# Redesigning a nanobody against nucleoside diphosphate kinase

Nucleoside diphosphate kinase transfers phosphate from nucleoside triphosphates to diphosphates. The site in question spans helices, strands and loops, with hydrophobic and charged side chains close together.

Target sequence: MTIQYTFSMIKPDVIKRNKIGQVNTYLENAGLKIVAQKMKFLTKYEAECFYDEHRARSFFNSLVEYITSGAVVLQVLKGEDAITLNRTIMGATNPAEAKEGTIRKDLGESIEANSIHGSDSENSAKREIKFFFSKSEIIE

Starting nanobody: QLQLVESGGGLVQAGGSMRLSCAASGTIANYAMGWHRQAPGKQRELVAKIVSQYIIQDDSVKGRFTISRDNTKNTVYLQMNSLKVEDTAVYYCAARDIHIFRRVYWGQGTQVTVSS

In silico complex, binder last:
């Protein structure tokens, strides 16, 4: 049982529907604490660098196009087993396959417009947090 | 202070089933509730945890063990199926307030022994 930090990004589909508060209610009700948060438009360069591990995948260009189509909310979450817990709360990448009570089941529109991104490992969490946040922006 | 009391352990044959219960002295709705186990000479390890409706479980028990809870009875369960000798351990109930990361409450444990 380890207190961890993980990265979270609320995607443009949520913001366009005015559902930031609803998404964050899922996270906070499950014991994840928001310890850094900012809203911005990603540049295409930022999105490409952030998703660089998917550069060779067929969906890469549509993913970058989607995530730059509107504002995102970038956040750092703290909690017990936060990386695994966050991804459990999010649900399966495809909303049609997501379990009941997950963000993606309730709010997800498609594989791309699936509401939220969360880090999949400690290494990706450290990289993704560092990509968008300085230490001074994170409340420990 | 939340108090936790485990029950339901004992001796079971490999391939068998067993259900553990953990009764809490108070409301558990705002707690991450879990089962951990400790085999002799080993570190205590997470078996399964339930936080709100979300379940986190160890891969070694996936498909065999099911955690559940009844908030109206302040009780958490671990249904264990297809038991293996390797599942032999003391099983502990644990609770942590989901808003306060400081204290984990532990039960005294219940022995599970799986014979071949």
């Amino acid at each position: 049982m380890t207190i961890q930090y993980t990265f979270s990004m609320i995607k443009p589909d949520v913001i366009k529907r005015n559902k930031i508060g609803q998404v964050n209610t899922y996270l906070e009700n499950a014991g994840l604490k928001i310890v850094a948060q900012k809203m911005k438009f990603l540049t295409k360069y930022e999105a490409e660098c952030f998703y660089d591990e998917h550069r060779a995948r067929s969906f890469f260009n549509s993913l970058v196009e989607y995530i730059t189509s509107g504002a995102v909310v970038l956040q750092v979450l703290k909690g017990e087993d936060a990386i695994t817990l966050n991804r459990t709360i999010m649900g399966a990448t495809n909303p049609a396959e997501a379990k009941e009570g997950t963000i993606r089941k309730d709010l997800g529109e498609s594989i791309e417009a699936n509401s939220i991104h969360g880090s999949d490992s400690e290494n990706s969490a450290k990289r993704e947090i560092k990509f968008f946040f300085s230490k001074s922006e994170i409340i420990e | 202070q939340l108090q936790l009391v485990e029950s339901g352990g004992g001796l079971v044959q490999a391939g068998g089933s067993m259900r553990l219960s953990c009764a809490a002295s108070g409301t558990i709705a705002n707690y991450a509730m879990g089962w951990h186990r400790q085999a002799p000479g080993k570190q205590r390890e997470l078996v399964a945890k339930i936080v709100s409706q979300y379940i986190i479980q160890d891969d070694s028990v996936k498909g065999r063990f099911t955690i559940s809870r009844d908030n109206t009875k302040n009780t958490v369960y671990l249904q264990m199926n297809s038991l293996k000798v390797e599942d032999t351990a003391v099983y502990y109930c644990a609770a942590r307030d989901i808003h306060i990361f400081r204290r984990v409450y532990w039960g005294q444990g219940t022995q599970v022994t799986v014979s071949s």

Nothing here is measured: all structures and effects on binding are computed. Numbering is sequential along each chain, without an antibody scheme.

The nanobody's CDR2 loop covers the target's Ala30, Leu85, Thr88 and Ile89 and reaches its acidic Glu80 and Asp81, while CDR3 lies against the neighbouring strands. Each design is built from and compared with the best so far, called the template.

## Tyr54Thr and Val104Leu

Do Tyr54Thr and Val104Leu leave predicted binding better or worse? Far worse. In the template, Tyr54 rests on the target's Ala30, Thr88 and Ile89 and hydrogen-bonds to its Gly101 backbone, while Val104 in CDR3 touches target Met1. The variant cannot be placed reliably. Threonine's shorter reach may matter, but either substitution could be responsible.

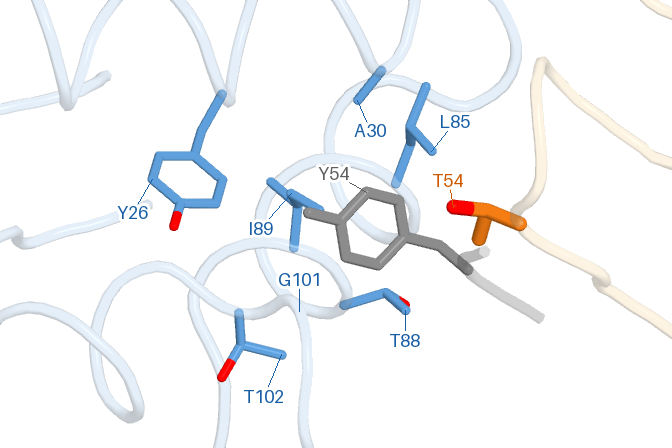
Tyr54Thr, with the old side chain gray, the new one orange and target residues, including Ala30, Thr88 and Gly101, blue. The close-ups each come from a single predicted structure, whose polar contacts are dashed; only those that persist from model to model count as bonds in the text.

## Lys49Gly and Ile56Asn

Is Lys49Gly with Ile56Asn predicted to enhance affinity, reduce it or be neutral? To reduce it sharply. In CDR2, Lys49 forms salt bridges with the target's Glu80 and Asp81, and Ile56 lies against its Thr84 and Leu85. Removing both a charge and a hydrophobic side chain plausibly explains why no dependable complex emerges.

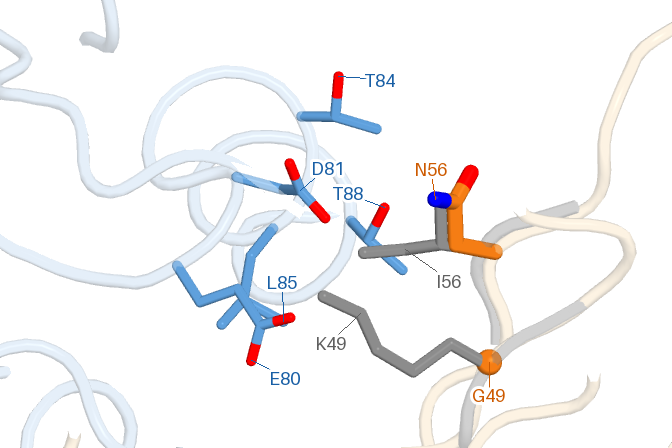
Lys49Gly and Ile56Asn laid onto the template's pose, near target Glu80, Asp81 and Leu85.

## Val51Ile, Ile55Tyr and Arg96Lys

Does the Val51Ile, Ile55Tyr and Arg96Lys design retain less predicted affinity? Yes, far less, and its placement is uncertain. The template's Val51 sits against target Ala30 and Leu85, Ile55 grazes target Thr88, and Arg96 forms a salt bridge with target Glu80. Extra bulk in CDR2 or lysine's shorter reach could each be at fault.

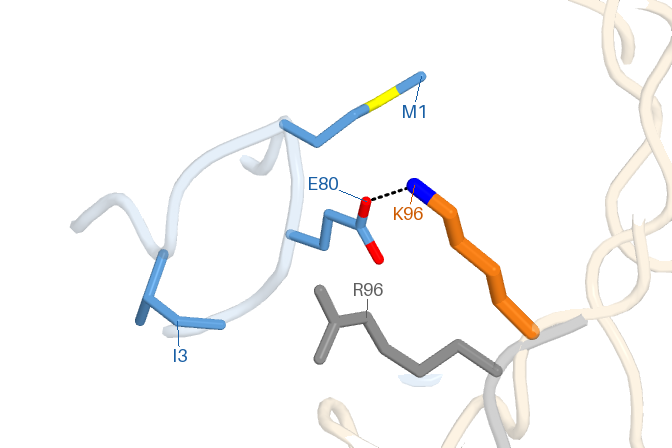
Arg96Lys beside target Met1, Ile3 and Glu80.

## Lys49Arg and Tyr54Asn

Do Lys49Arg and Tyr54Asn reduce predicted affinity? Yes, greatly, leaving no trustworthy pose. Arginine keeps the charge facing the target's acidic pair but changes its shape, while asparagine gives up the ring covering the hydrophobic patch. Their effects cannot be separated.

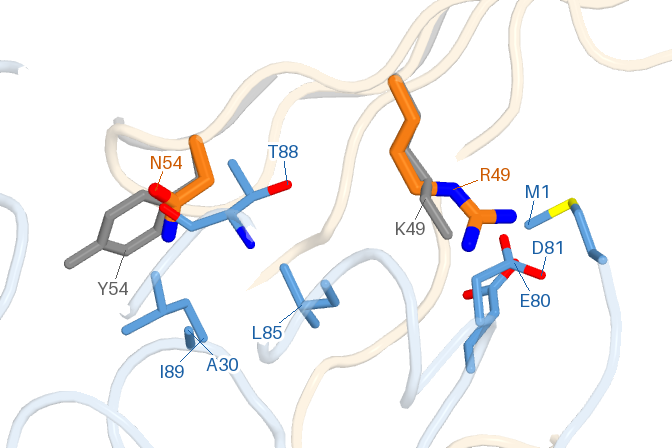
Lys49Arg and Tyr54Asn laid onto the template's pose, near target Glu80, Asp81 and Thr88.

## Ser52Leu

Is modelled binding better or worse with Ser52Leu? Worse. Ser52 in CDR2 has no stable partner, whereas leucine meets the target's Thr88, Ile89 and Gly101. The nanobody sits differently, however, so these contacts may come at the expense of the original fit.

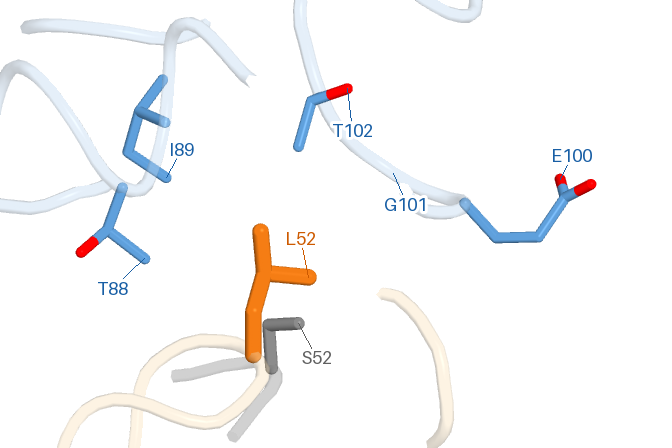
Ser52Leu near target Thr88, Ile89 and Gly101, with the old binder laid onto the new pose.

## Tyr54Val

Is Tyr54Val enhancing, reducing or neutral for predicted affinity? About neutral, so tyrosine stays. Valine settles on target Leu85 and Thr88, and the hydrogen bonds from binder positions 53 and 54 to target Gly101 disappear. New contacts may compensate: the nanobody's Ala32 touches target Met1, His36 bonds to that residue's backbone, and Ile56 reaches target Asp81.

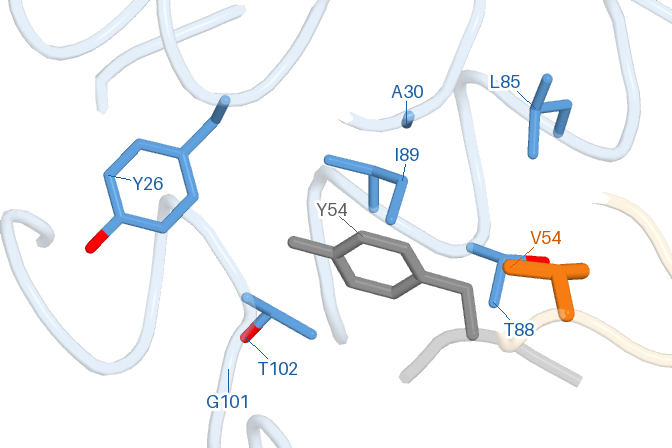
Tyr54Val among target Ala30, Leu85, Thr88 and Gly101.

## Ser52Leu and His99Lys

Does the design with Ser52Leu and His99Lys hold less predicted affinity? No, it holds more and becomes the template. Leu52 now lies against target Asn29 and Ala30. In CDR3, Lys99 brushes target Glu28, as histidine does, and also Asn29. The binder's Ile98 and Phe101 lose contact with target Gly31 and Lys78, respectively.

Since Ser52Leu alone fares worse, His99Lys makes the difference in this pairing. A positive charge near the acidic Glu28 may favor a pose that suits leucine.

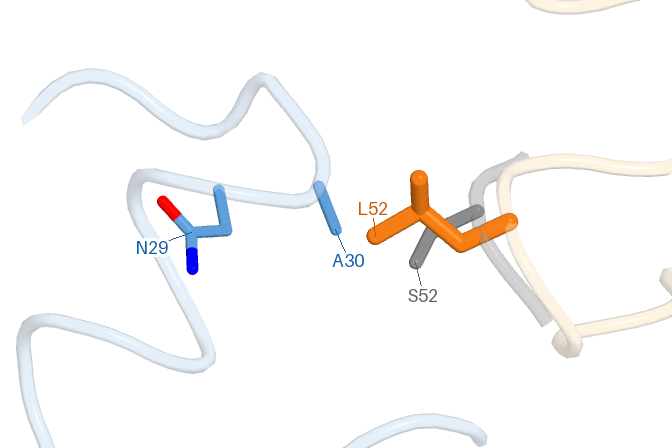
Ser52Leu beside target Asn29 and Ala30.

## Arg96Thr

Does Arg96Thr lower computed affinity? Yes, it does. Arginine in CDR3 both leans on target Glu80 and pairs with its charge, whereas threonine offers only a hydrogen bond. A short, neutral side chain seems a poor substitute for that salt bridge.

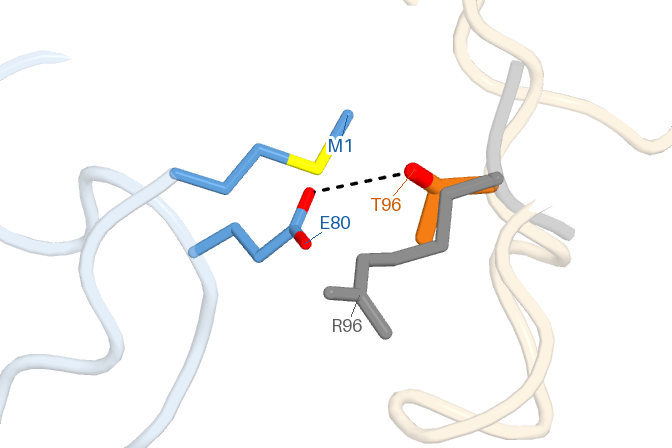
Arg96Thr beside target Met1 and Glu80.

## Val51Trp and Tyr54Met

Is binding expected to be better or worse with Val51Trp and Tyr54Met? Much worse, with no convincing docked arrangement. Tryptophan may be too large where valine meets target Ala30, and methionine lacks tyrosine's ring and hydroxyl for the surface around target Ile89 and Gly101.

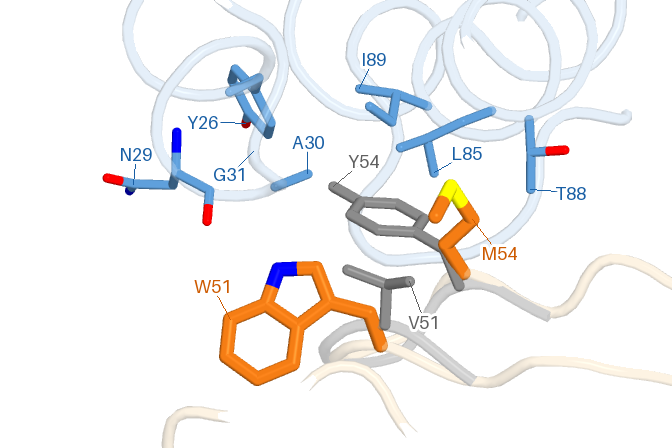
Val51Trp and Tyr54Met laid onto the template's pose, near target Ala30, Leu85 and Ile89.

## Lys49Glu and Ile56Tyr

Do Lys49Glu and Ile56Tyr raise, lower or preserve predicted affinity? They lower it steeply, and the pose is unresolved. Glutamate would put a negative charge beside target Glu80 and Asp81, while tyrosine might crowd target Thr84 and Leu85. Either could account for the loss.

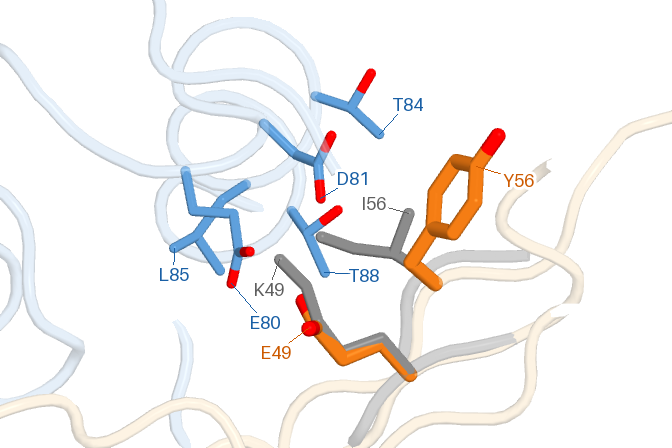
Lys49Glu and Ile56Tyr laid onto the template's pose, near target Glu80, Asp81 and Thr84.

## Asp97Arg

Does the Asp97Arg design retain less modelled affinity? No, it has more, and Arg97 joins the template. Neither side chain at this CDR3 position steadily touches the target, although nearby Lys99 now settles against target Asn29. The charge reversal may reshape the loop or suit the site's acidic residues, but direct contacts do not explain the gain.

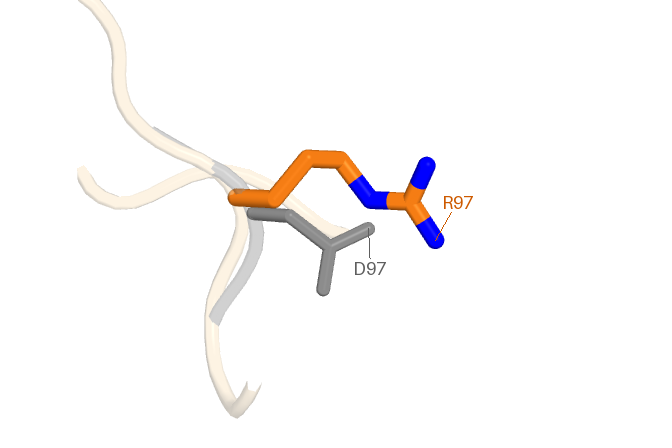
Asp97Arg, with no target residue close enough to be drawn.

## Gln53Lys

Does Gln53Lys reduce predicted affinity? No, it stays about level, and the template is unchanged. Glutamine in CDR2 hydrogen-bonds to the target's Gly101 backbone, while lysine only skims that residue. The bond appears dispensable.

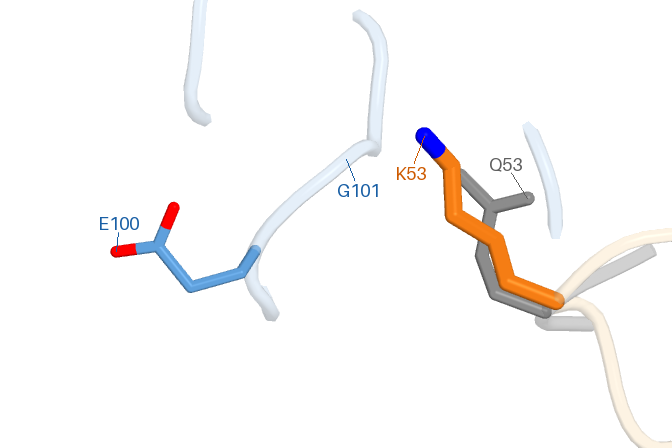
Gln53Lys beside target Glu100 and Gly101.

## Leu52Ile and Tyr54Ile

Do Leu52Ile and Tyr54Ile make computed binding better or worse? Far worse. Ile52 keeps target Ala30 but loses Asn29. Ile54 picks up target Leu85 but gives up Ile89 and the Gly101 hydrogen bond. The pose shifts, and the binder's Val51 and Ile98 leave target Ala30, suggesting that shape matters here as well as hydrophobicity.

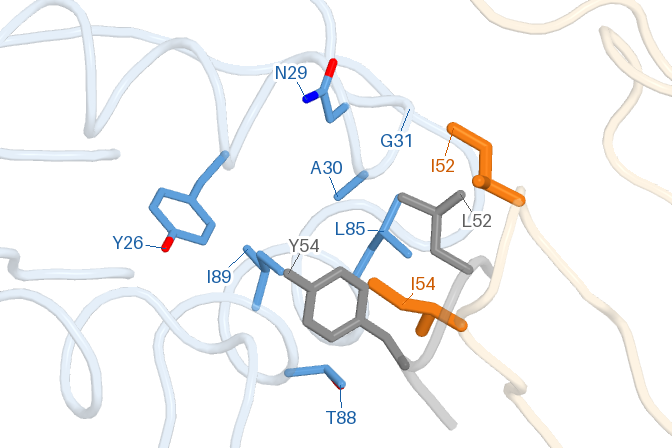
Leu52Ile and Tyr54Ile among target Asn29, Ala30, Leu85 and Thr88.

## Ile55Ser, Lys99Arg and Phe101Ile

Are Ile55Ser, Lys99Arg and Phe101Ile together enhancing, reducing or neutral for predicted affinity? Reducing. Binder position 55 still just grazes target Thr88. Arg99 trades lysine's packing and hydrogen bond with target Asn29 for a bond to the Glu28 backbone. Ile101 loses the ring's contacts with target Ile3, Lys33 and Gly79, a plausible cost that this design does not isolate.

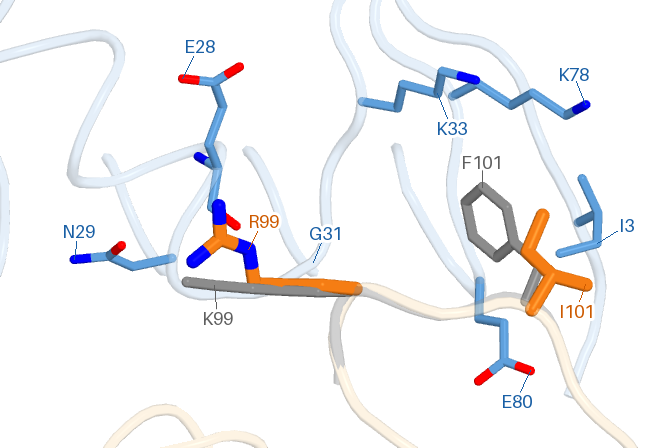
Lys99Arg and Phe101Ile near target Glu28, Asn29, Ile3 and Lys33.

## Gln53Lys, Arg102Glu and Val104Pro

Does the design with Gln53Lys, Arg102Glu and Val104Pro keep less predicted affinity? No, it gains, and all three enter the template. Lys53 rests against target Gly101 in place of glutamine's hydrogen bond. Around target Met1, the binder's Pro104 and framework His36 lose contact, Arg96 gains it, and Glu102 makes a light touch where arginine has no steady one.

Gln53Lys alone is about neutral, so the gain probably involves one or both CDR3 substitutions.

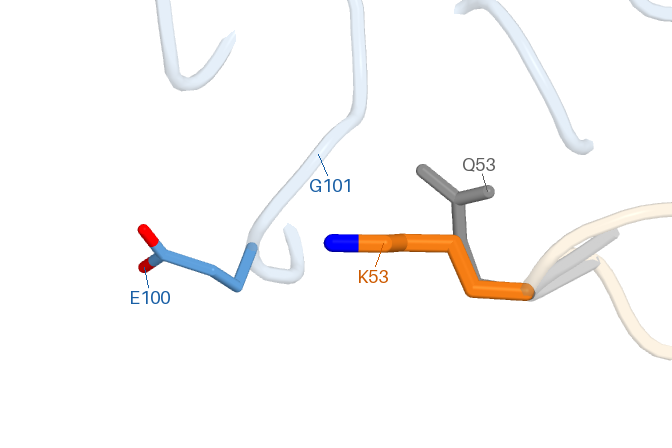
Gln53Lys near target Glu100 and Gly101.

## Tyr54Leu

Does Tyr54Leu reduce expected affinity? Yes, severely, and no reliable pose remains. Leucine cannot reproduce tyrosine's flat contact with target Ala30, Thr88 and Ile89, and it has no hydroxyl to offer Gly101. Yet valine is tolerated in an earlier template, so those losses are not a complete explanation.

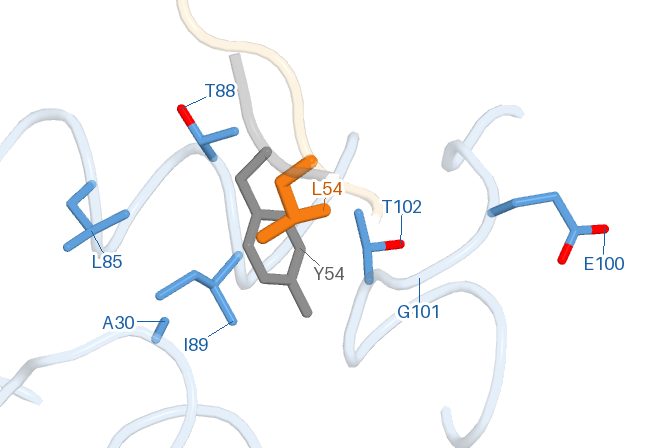
Tyr54Leu among target Ala30, Thr88, Ile89 and Gly101.

## Tyr54Trp and Ile56Val

Is predicted binding better or worse with Tyr54Trp and Ile56Val? Worse. Tryptophan keeps target Thr88 and Ile89 and adds Leu85 and Thr102, but loses Ala30 and the Gly101 bond. The binder's Lys53 bonds to that backbone instead, and Leu52 leaves target Ala30. Val56 keeps isoleucine's partners, which hints that the larger ring is the problem without proving it.

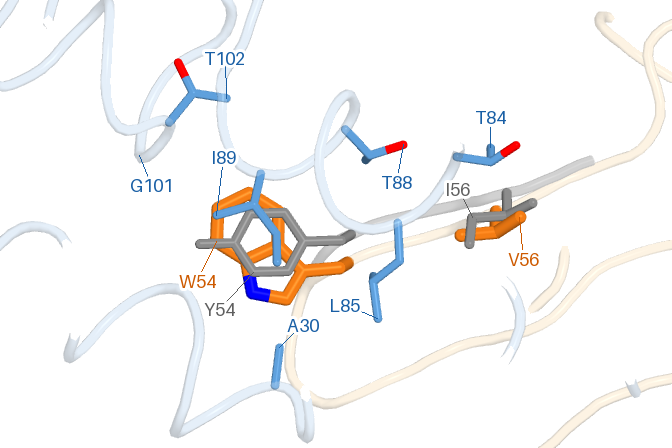
Tyr54Trp and Ile56Val near target Thr84, Leu85, Thr88 and Ile89.

## What this target wants from a binder

The best design carries Ser52Leu, Gln53Lys, Asp97Arg, His99Lys, Arg102Glu and Val104Pro. It is predicted to bind far better than the starting nanobody, with a confidently modelled interface.

Final sequence: QLQLVESGGGLVQAGGSMRLSCAASGTIANYAMGWHRQAPGKQRELVAKIVLKYIIQDDSVKGRFTISRDNTKNTVYLQMNSLKVEDTAVYYCAARRIKIFERPYWGQGTQVTVSS

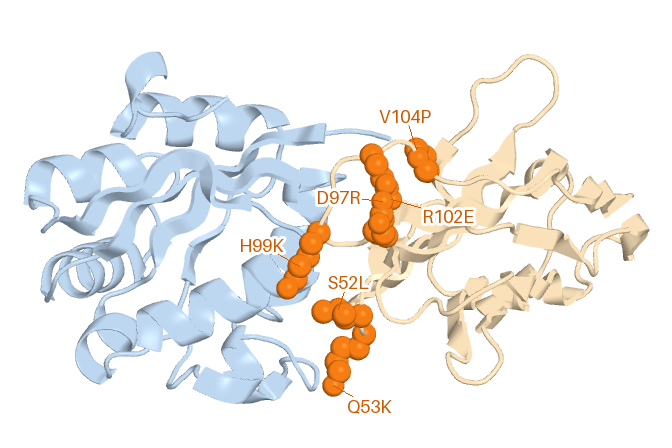
The final complex, with the target pale blue, the binder pale orange and side chains that differ from the start as orange spheres.

The predictions favor positive charge facing the target's Glu80 and Asp81, supplied by the binder's Lys49 and Arg96, although only Arg96 is changed in isolation. Across the target's helices, they favor a close hydrophobic fit from the binder's Val51, Leu52 and Ile56. Tyr54 adds both a ring and a hydrogen bond to the target backbone, and no design replacing it comes out ahead.

In CDR3, the favored arrangement has hydrophobic Ile98 on target Ala30, Lys99 beside target Asn29, and aromatic Phe101 against target Lys33, Lys78 and Gly79. The binder's Arg97 helps without steady contact, while position 53 accepts glutamine or lysine.

The predictions argue against leucine at binder position 54, threonine at 96, and Leu52 without Lys99. With less certainty, because the substitutions come in groups, they also disfavor replacing Lys49 or Phe101 and putting bulky rings at 51 or 56.